# Side-chain substitutions in a minibinder against a SET domain methyltransferase

The target is a SET domain-containing protein-lysine N-methyltransferase from the Bacteroidota/Chlorobiota group.

Target sequence: MTNLTYLLTDFSRLLFIKKSNIPRAGLGLYTSKKILKGEIIAEYQGKIYSWDKCLERAYDEDKEGYVFYIDKEHCIDAYDYPESLARYANDAEGYYRVKGIKNNSEYITKNGSVFIVATCDINSYSEIFTPYGEQYWEDFEPDDDMD

Starting binder: SLIDRAIELLEDIRAGIESEEFAEKIDEVIADLRERKAEFESKGVIQILLEYEEDDDGRILLVLDVAVPDGNDIEVVEYIIEADSDGNVTAYVR

The two are predicted to dock like this:
């Protein structure tokens, strides 16, 4: 049994991206090192807009998919912030699920900032999963082509 | 460059591969990386992930991910080479 993993980057990184283990989820967020329960993994960085402005950007500018809702006047829009790797974290317990894969982190809002925090130990080279909440999935419209 | 470093790692892995067919697929990935190097570098390579796994049954999996910006998102070009326990080799890009 031989296993080799090489992460090549110009900077030392804790986090990296790779295709998600959740079907139809696109890219996922991964850690290169072990993360202990309670550790802050990442901040959900983006620009602060009102919810109405976020909706306007989605409908008028096609800028959607990376908004974290705090309240009607405070939403973090990471659409223009691909370096905010937190925006790639998926929900393992949403619409598409894989047996044996569970959420291992959660979003914590503190003083207008949003962080992903580990809820259990996360092994190196493992995908980071955080729940989006029931409201997100109640409005979700799945693609009919479910591979 | 990150592309050149990935090619060096692929050459090191290739040197240890016994299957001629698997080695030829590695050569194809190296050739494609060289051909697309300027394209990838003009976009700005964010990271490259190279994974290699060989089990006791002779199954081999090689995955190379090249991540680049794509507008306001990230595109990952993924090269995959697989060998099953019977030695059948498949390769593809996704």
């Amino acid at each position: 049994m031989t296993n080799l993993t090489y992460l090549l980057t110009d900077f030392s990184r804790l986090l990296f991206i790779k295709k998600s283990n959740i079907p139809r989820a696109g890219l996922g967020l991964y850690t290169s090192k072990k993360i202990l329960k309670g550790e802050i993994i990442a901040e959900y960085q983006g620009k602060i807009y009102s919810w109405d402005k976020c909706l306007e950007r989605a409908y008028d500018e096609d800028k959607e998919g990376y908004v974290f809702y705090i309240d009607k006047e405070h939403c973090i829009d990471a659409y223009d912030y691909p370096e905010s790797l937190a925006r790639y974290a998926n929900d393992a317990e949403g619409y598409y699920r894989v047996k044996g894969i569970k959420n291992n982190s959660e979003y914590i809002t503190k003083n207008g900032s949003v962080f992903i925090v580990a809820t259990c130990d996360i092994n190196s080279y493992s995908e980071i999963f955080t729940p989006y909440g029931e409201q997100y999935w109640e409005d979700f419209e799945p693609d009919d082509d479910m591979d | 460059s990150l592309i050149d470093r990935a090619i060096e790692l692929l050459e090191d892995i290739r040197a240890g591969i016994e299957s001629e067919e698997f080695a030829e697929k590695i050569d194809e990935v190296i050739a494609d990386l060289r051909e697309r190097k300027a394209e990838f570098e003009s976009k700005g390579v964010i990271q490259i992930l190279l994974e290699y796994e060989e089990d006791d049954d002779g199954r081999i999996l090689l995955v190379l991910d090249v991540a680049v910006p794509d507008g306001n998102d990230i595109e990952v070009v993924e090269y995959i080479i697989e060998a099953d326990s019977d030695g059948n080799v498949t390769a593809y890009v996704r």

All structures and binding changes here come from computational prediction, not measurement.

## D55S and I74M

The binder's Asp55 grazes target Met1, while Ile74 rests against target Ile17 and Tyr88. Substituting both decreases predicted affinity, so the starting design remains the baseline. Both new residues keep the same partners, although binder Tyr52 loses target Thr2 and binder Asp56 settles against Met1. Flexible methionine may fit less snugly than branched isoleucine.

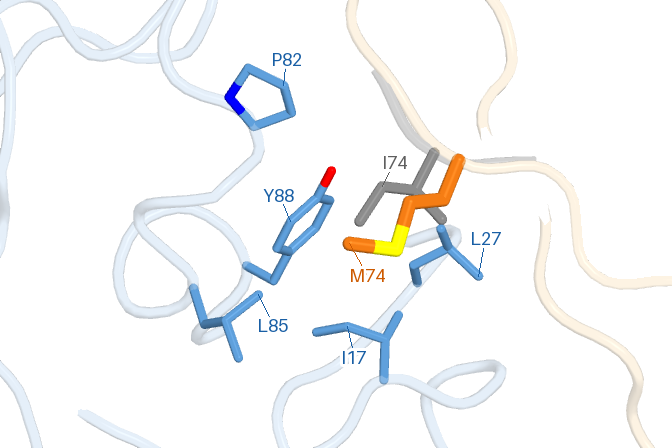
I74M near target Ile17 and Tyr88, with the old side chain gray, the new one orange and target residues blue. The close-ups each come from a single predicted structure, whose polar contacts are dashed; the discussion ignores those that don't recur across predictions.

## L49F

Leu49, in the binder's first strand, touches target Leu7, Phe16 and Lys18. Phenylalanine is predicted to be neutral and is not kept. The ring trades Leu7 for target Thr5, and binder Glu51 loses its salt bridge to Lys18, so gains and losses may cancel.

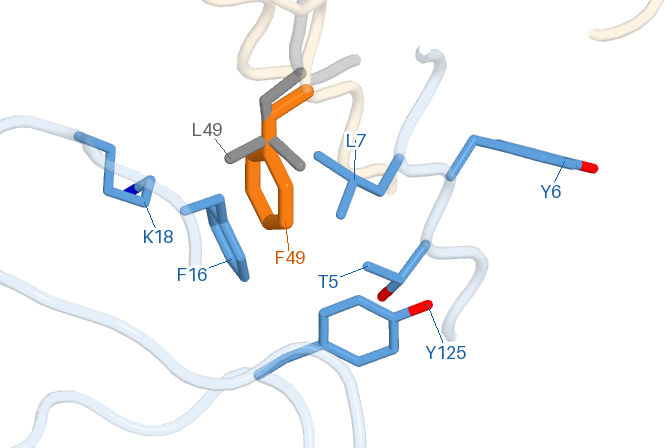
L49F beside target Thr5, Leu7, Phe16 and Lys18.

## Y52F and N72S

Binder Tyr52 lies against target Thr2 and Leu4. In a binder loop, Asn72 touches target Tyr79 and hydrogen-bonds to Asp80 and, through backbone, Arg87. The variant underperforms in silico and is dropped. No reliable binding mode emerges, though serine may be too short to replace asparagine's contacts.

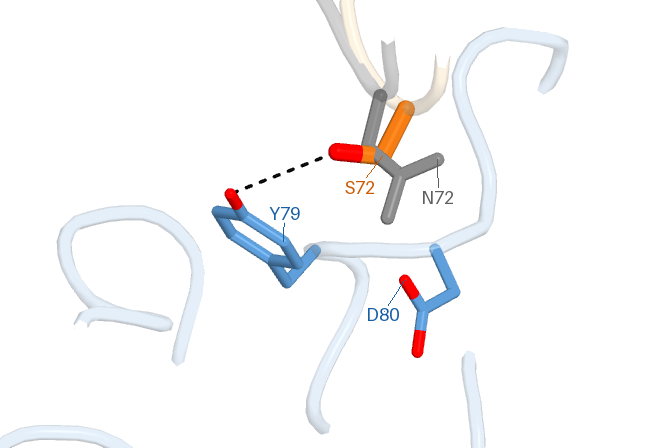
N72S near target Tyr79 and Asp80.

## Q47N

Gln47, on the binder's first strand, contacts target Leu7 and Phe16 and hydrogen-bonds to the Ile17 backbone. With asparagine, predicted affinity increases, making this the new baseline. The Leu7 contact disappears while the others persist. A shorter amide may form the same hydrogen bond with less flexibility to lose.

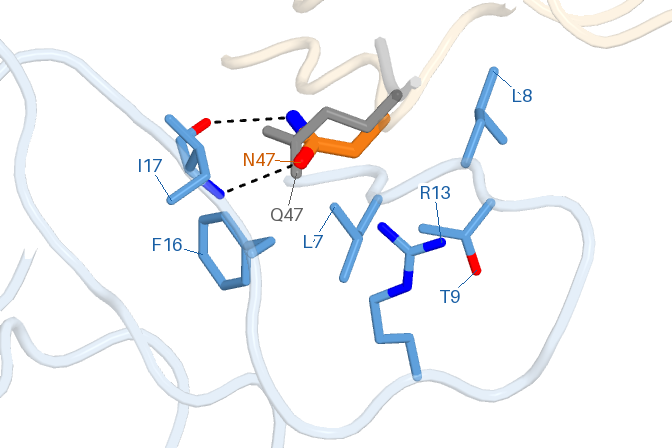
Q47N among target Leu7, Phe16 and Ile17.

## N72D and I74P

Binder Asn72 bonds to target Asp80 and Arg87, while Ile74 now meets Ile17, Leu27 and Tyr88, with a backbone hydrogen bond to the last. This pair is predicted to be strongly deleterious and is discarded. The binder cannot be placed with confidence. Aspartate could repel Asp80, and proline lacks a backbone NH and disrupts strands, so either may be responsible.

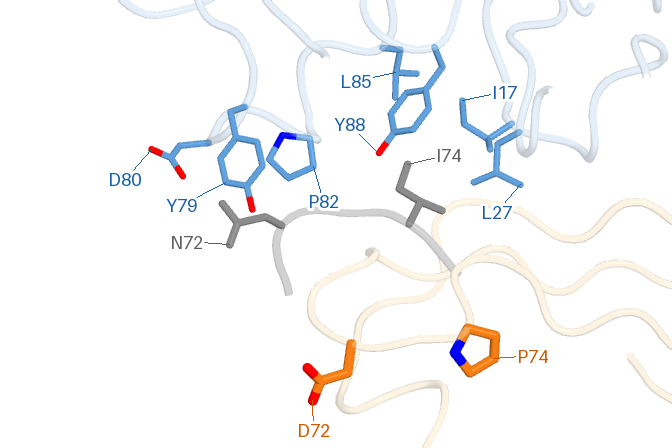
N72D and I74P, overlaid on the baseline's pose, near target Ile17, Tyr79, Asp80 and Tyr88.

## Y52N and D55S

Besides its ring contacts, binder Tyr52 pairs backbone to backbone with target Leu4; Asp55 only brushes target Met1. Predicted affinity holds steady, and the baseline stays. Asn52 gives up the ring contacts but preserves the pairing, suggesting that the backbone matters most here. The tolerance of Ser55 also casts suspicion on I74M in the first variant.

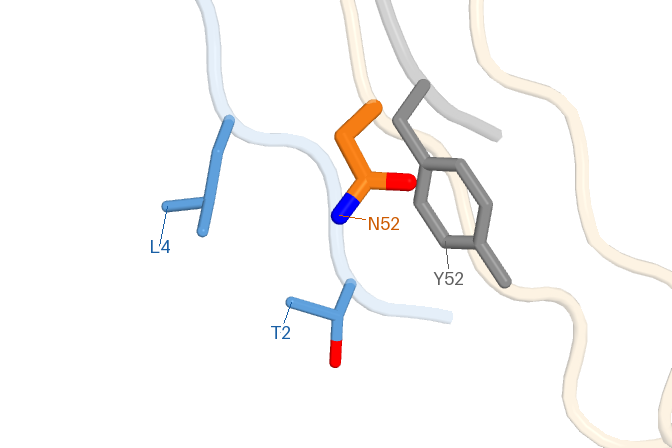
Y52N beside target Thr2 and Leu4.

## Y52F

This substitution removes only the hydroxyl from the binder ring lying against target Thr2 and Leu4. The variant performs like the baseline in silico and is not adopted. Phenylalanine preserves the contacts, so the hydroxyl seems dispensable, and N72S becomes the likelier cause of the earlier paired loss.

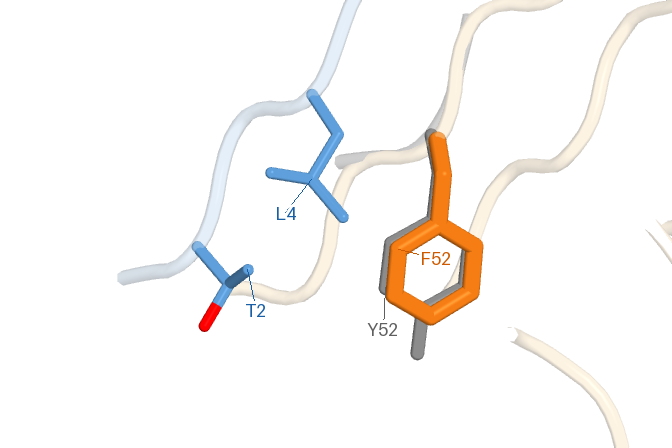
Y52F beside target Thr2 and Leu4.

## L50F and V76S

Binder Leu50 meets target Tyr6 through both backbone and side chain, and Val76, on the third strand, touches target Leu27. Predicted affinity decreases sharply, and neither substitution is kept. The model finds no dependable pose. Phenylalanine might crowd the paired strands, or serine might leave Leu27 without a nonpolar partner.

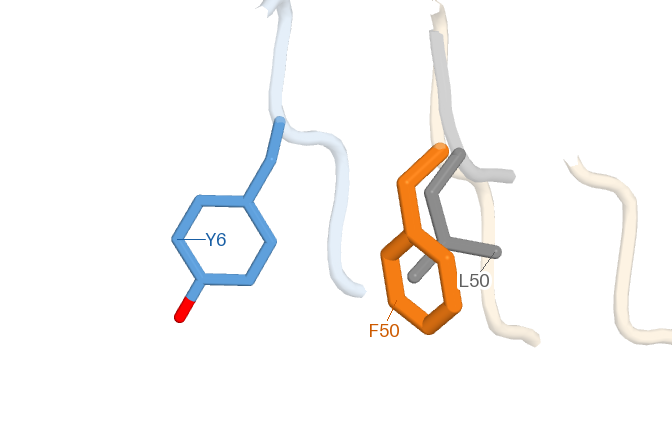
L50F next to target Tyr6.

## L9Y and I48Y

Leu9, on the binder's first helix, covers target Tyr6 and Leu8, while Ile48 touches Leu8 and pairs with its backbone. The double tyrosine variant underperforms badly in silico and is set aside. The binder shifts: Tyr48 moves to target Thr9 and Asp10, Leu50 pairs with Leu8 instead, and binder Leu2 and Arg5 lose their hold. The added bulk probably forces the strands out of register.

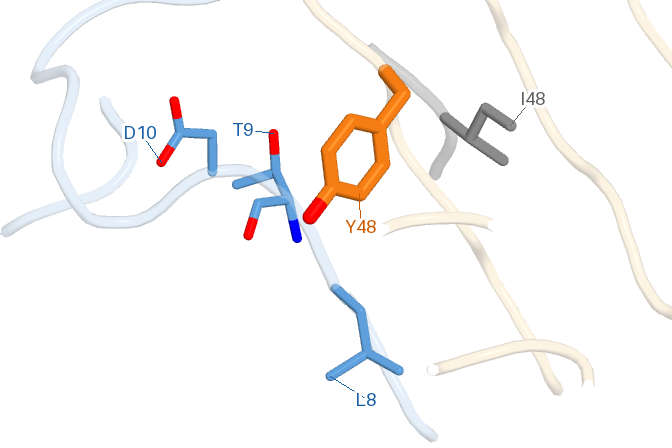
I48Y near target Leu8, Thr9 and Asp10.

## V45I and L61E

Neither binder Val45, in a loop, nor Leu61, on the second strand, consistently touches the target. Together the substitutions are predicted to be beneficial, and both join the baseline. The new residues also make no lasting target contact, so the interface does not explain the gain.

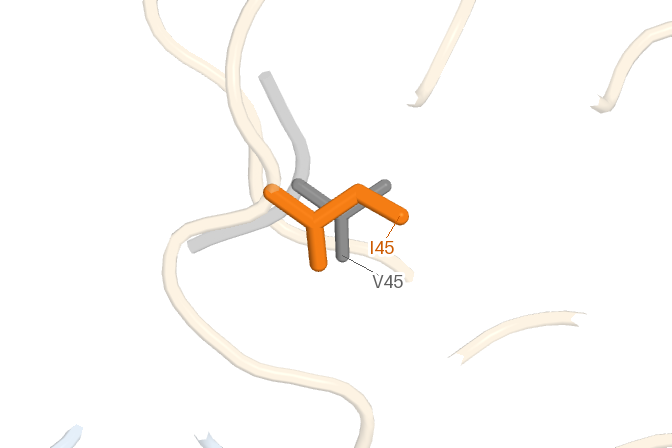
V45I, with no target residue close enough to show.

## L49F and E51Q

Binder Leu49 sits against target Leu7, Phe16 and Lys18, and Glu51 forms a salt bridge with that lysine. This variant outperforms the baseline in silico and replaces it. Phe49 contacts target Thr5, Phe16, Lys18 and Tyr125, while Gln51 hydrogen-bonds to Thr5. Binder Asn47, Glu53 and Asp65 also pick up target Leu7, Asn3 and Lys18, respectively. Since L49F alone cost the salt bridge on an earlier baseline, glutamine may suit the ring better by bonding elsewhere.

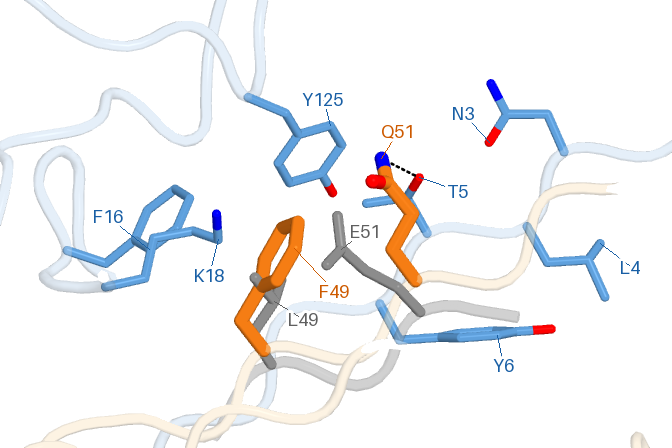
L49F and E51Q among target Thr5, Phe16, Lys18 and Tyr125.

## L2A

At the start of the binder's first helix, Leu2 contacts target Leu8, Thr9 and Asp10. Shortening it decreases predicted affinity, so leucine stays. Alanine only skims Leu8, apparently too small to cover this patch.

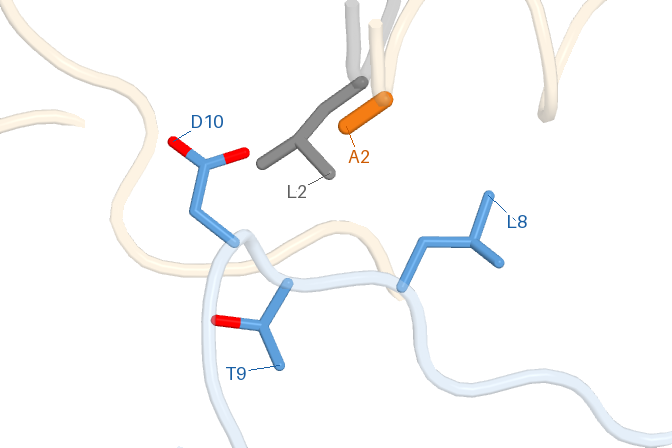
L2A near target Leu8, Thr9 and Asp10.

## A38D

Ala38, on the binder's second helix, has no persistent target partner. Aspartate is predicted to be neutral and is not carried forward. It finds no partner either, which probably explains why the charge matters little.

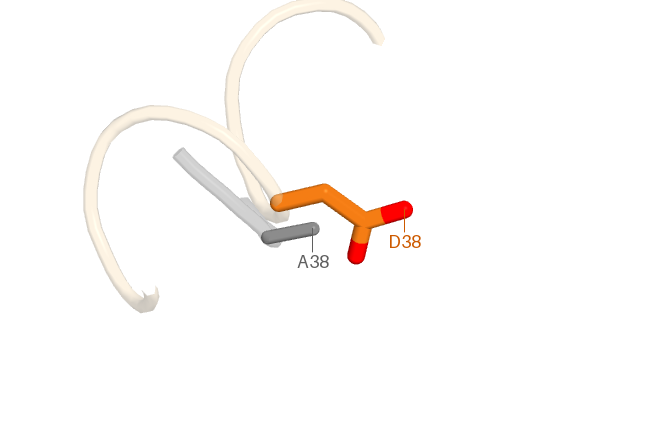
A38D, with no target residue within drawing range.

## Y52F on the updated baseline

Binder Tyr52 still touches target Thr2 and Leu4. Removing its hydroxyl leaves predicted affinity essentially unchanged, and tyrosine is retained. Ring contacts and backbone pairing survive, again suggesting that the hydroxyl contributes little.

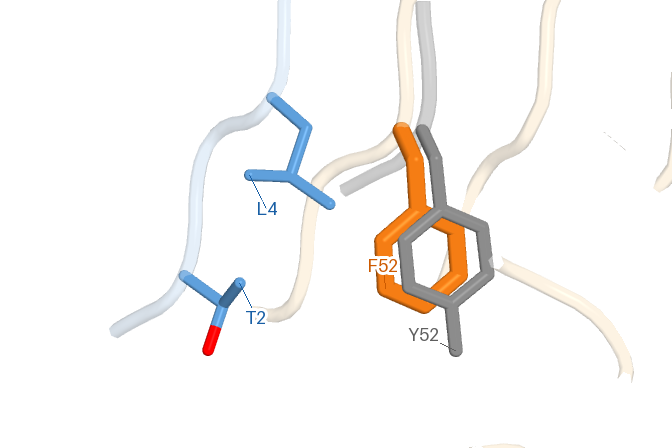
Y52F alongside target Thr2 and Leu4.

## D65A

Asp65, on the binder's second strand, lies against target Lys18 and hydrogen-bonds to the Lys19 backbone. Alanine is predicted to be deleterious and is rejected. It hardly reaches Lys18 and loses the hydrogen bond, suggesting that this lysine-rich stretch favors a polar, perhaps acidic, partner.

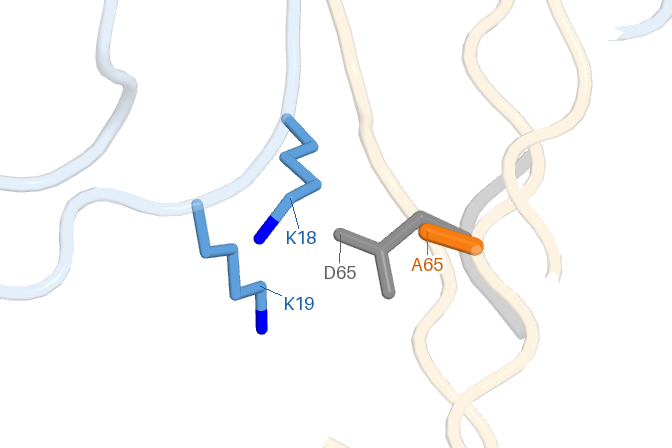
D65A near target Lys18 and Lys19.

## I46Q and Y52F

Binder Ile46 lightly touches target Thr9 and Arg13, and Tyr52 rests on Thr2 and Leu4. Predicted affinity decreases steeply, so the baseline stands. Gln46 makes a backbone hydrogen bond with Thr9 and Phe52 keeps its contacts, but binder Asp73 loses its salt bridge to target Arg87. Because Y52F alone was neutral on this baseline, I46Q is the likely cause, perhaps through the loss of a branched residue that supports the strand.

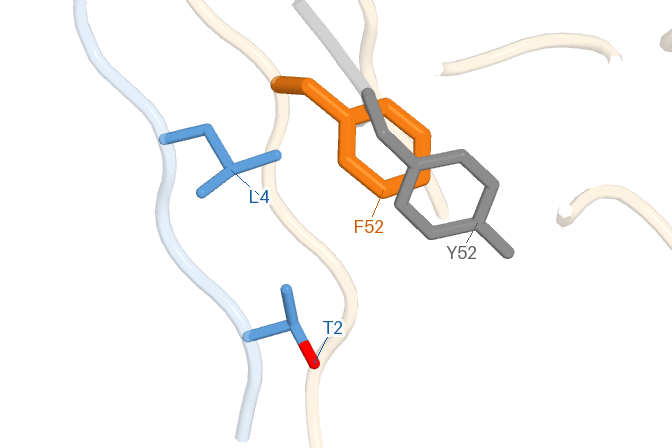
Y52F next to target Thr2 and Leu4.

## What the predictions favor

The best design carries V45I, Q47N, L49F, E51Q and L61E. It has a confidently modelled interface and far outperforms the starting binder in silico.

Final binder: SLIDRAIELLEDIRAGIESEEFAEKIDEVIADLRERKAEFESKGIINIFLQYEEDDDGRIELVLDVAVPDGNDIEVVEYIIEADSDGNVTAYVR

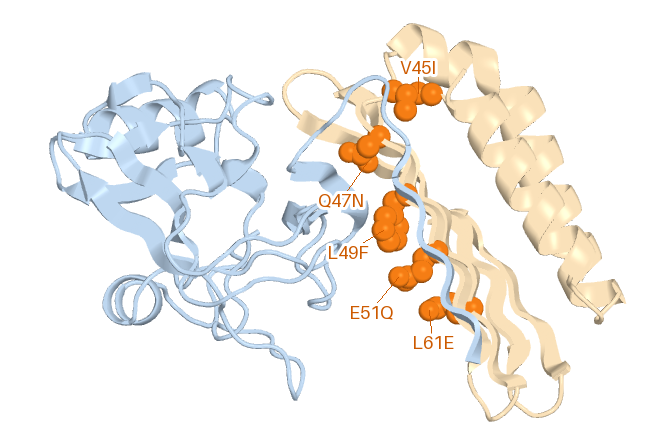
The final complex, with the target pale blue, the binder pale orange and the substituted side chains as orange spheres.

The predictions favor a binder strand whose positions 48, 50, 52 and 54 pair with the backbone of target Leu8, Tyr6, Leu4 and Thr2. Aliphatic residues at binder positions 2, 9, 48 and 50 cover the Tyr6 and Leu8 patch, whereas position 52 tolerates varied side chains. Near target Phe16 and Thr5, the preferred binder residues are a short amide at 47 and phenylalanine at 49 combined with glutamine at 51.

Beyond that strand, binder Asp65 suits target Lys18 and Lys19, Asn72 and Asp73 supply polar partners for Asp80 and Arg87, and Ile74 and Val76 provide nonpolar contact around Ile17, Leu27 and Tyr88.

The predictions argue against alanine at binder positions 2 and 65 and glutamine at 46. With less certainty, because these substitutions came in pairs, they also disfavor aromatic bulk at 9, 48 and 50, and replacing Asn72, Ile74 or Val76.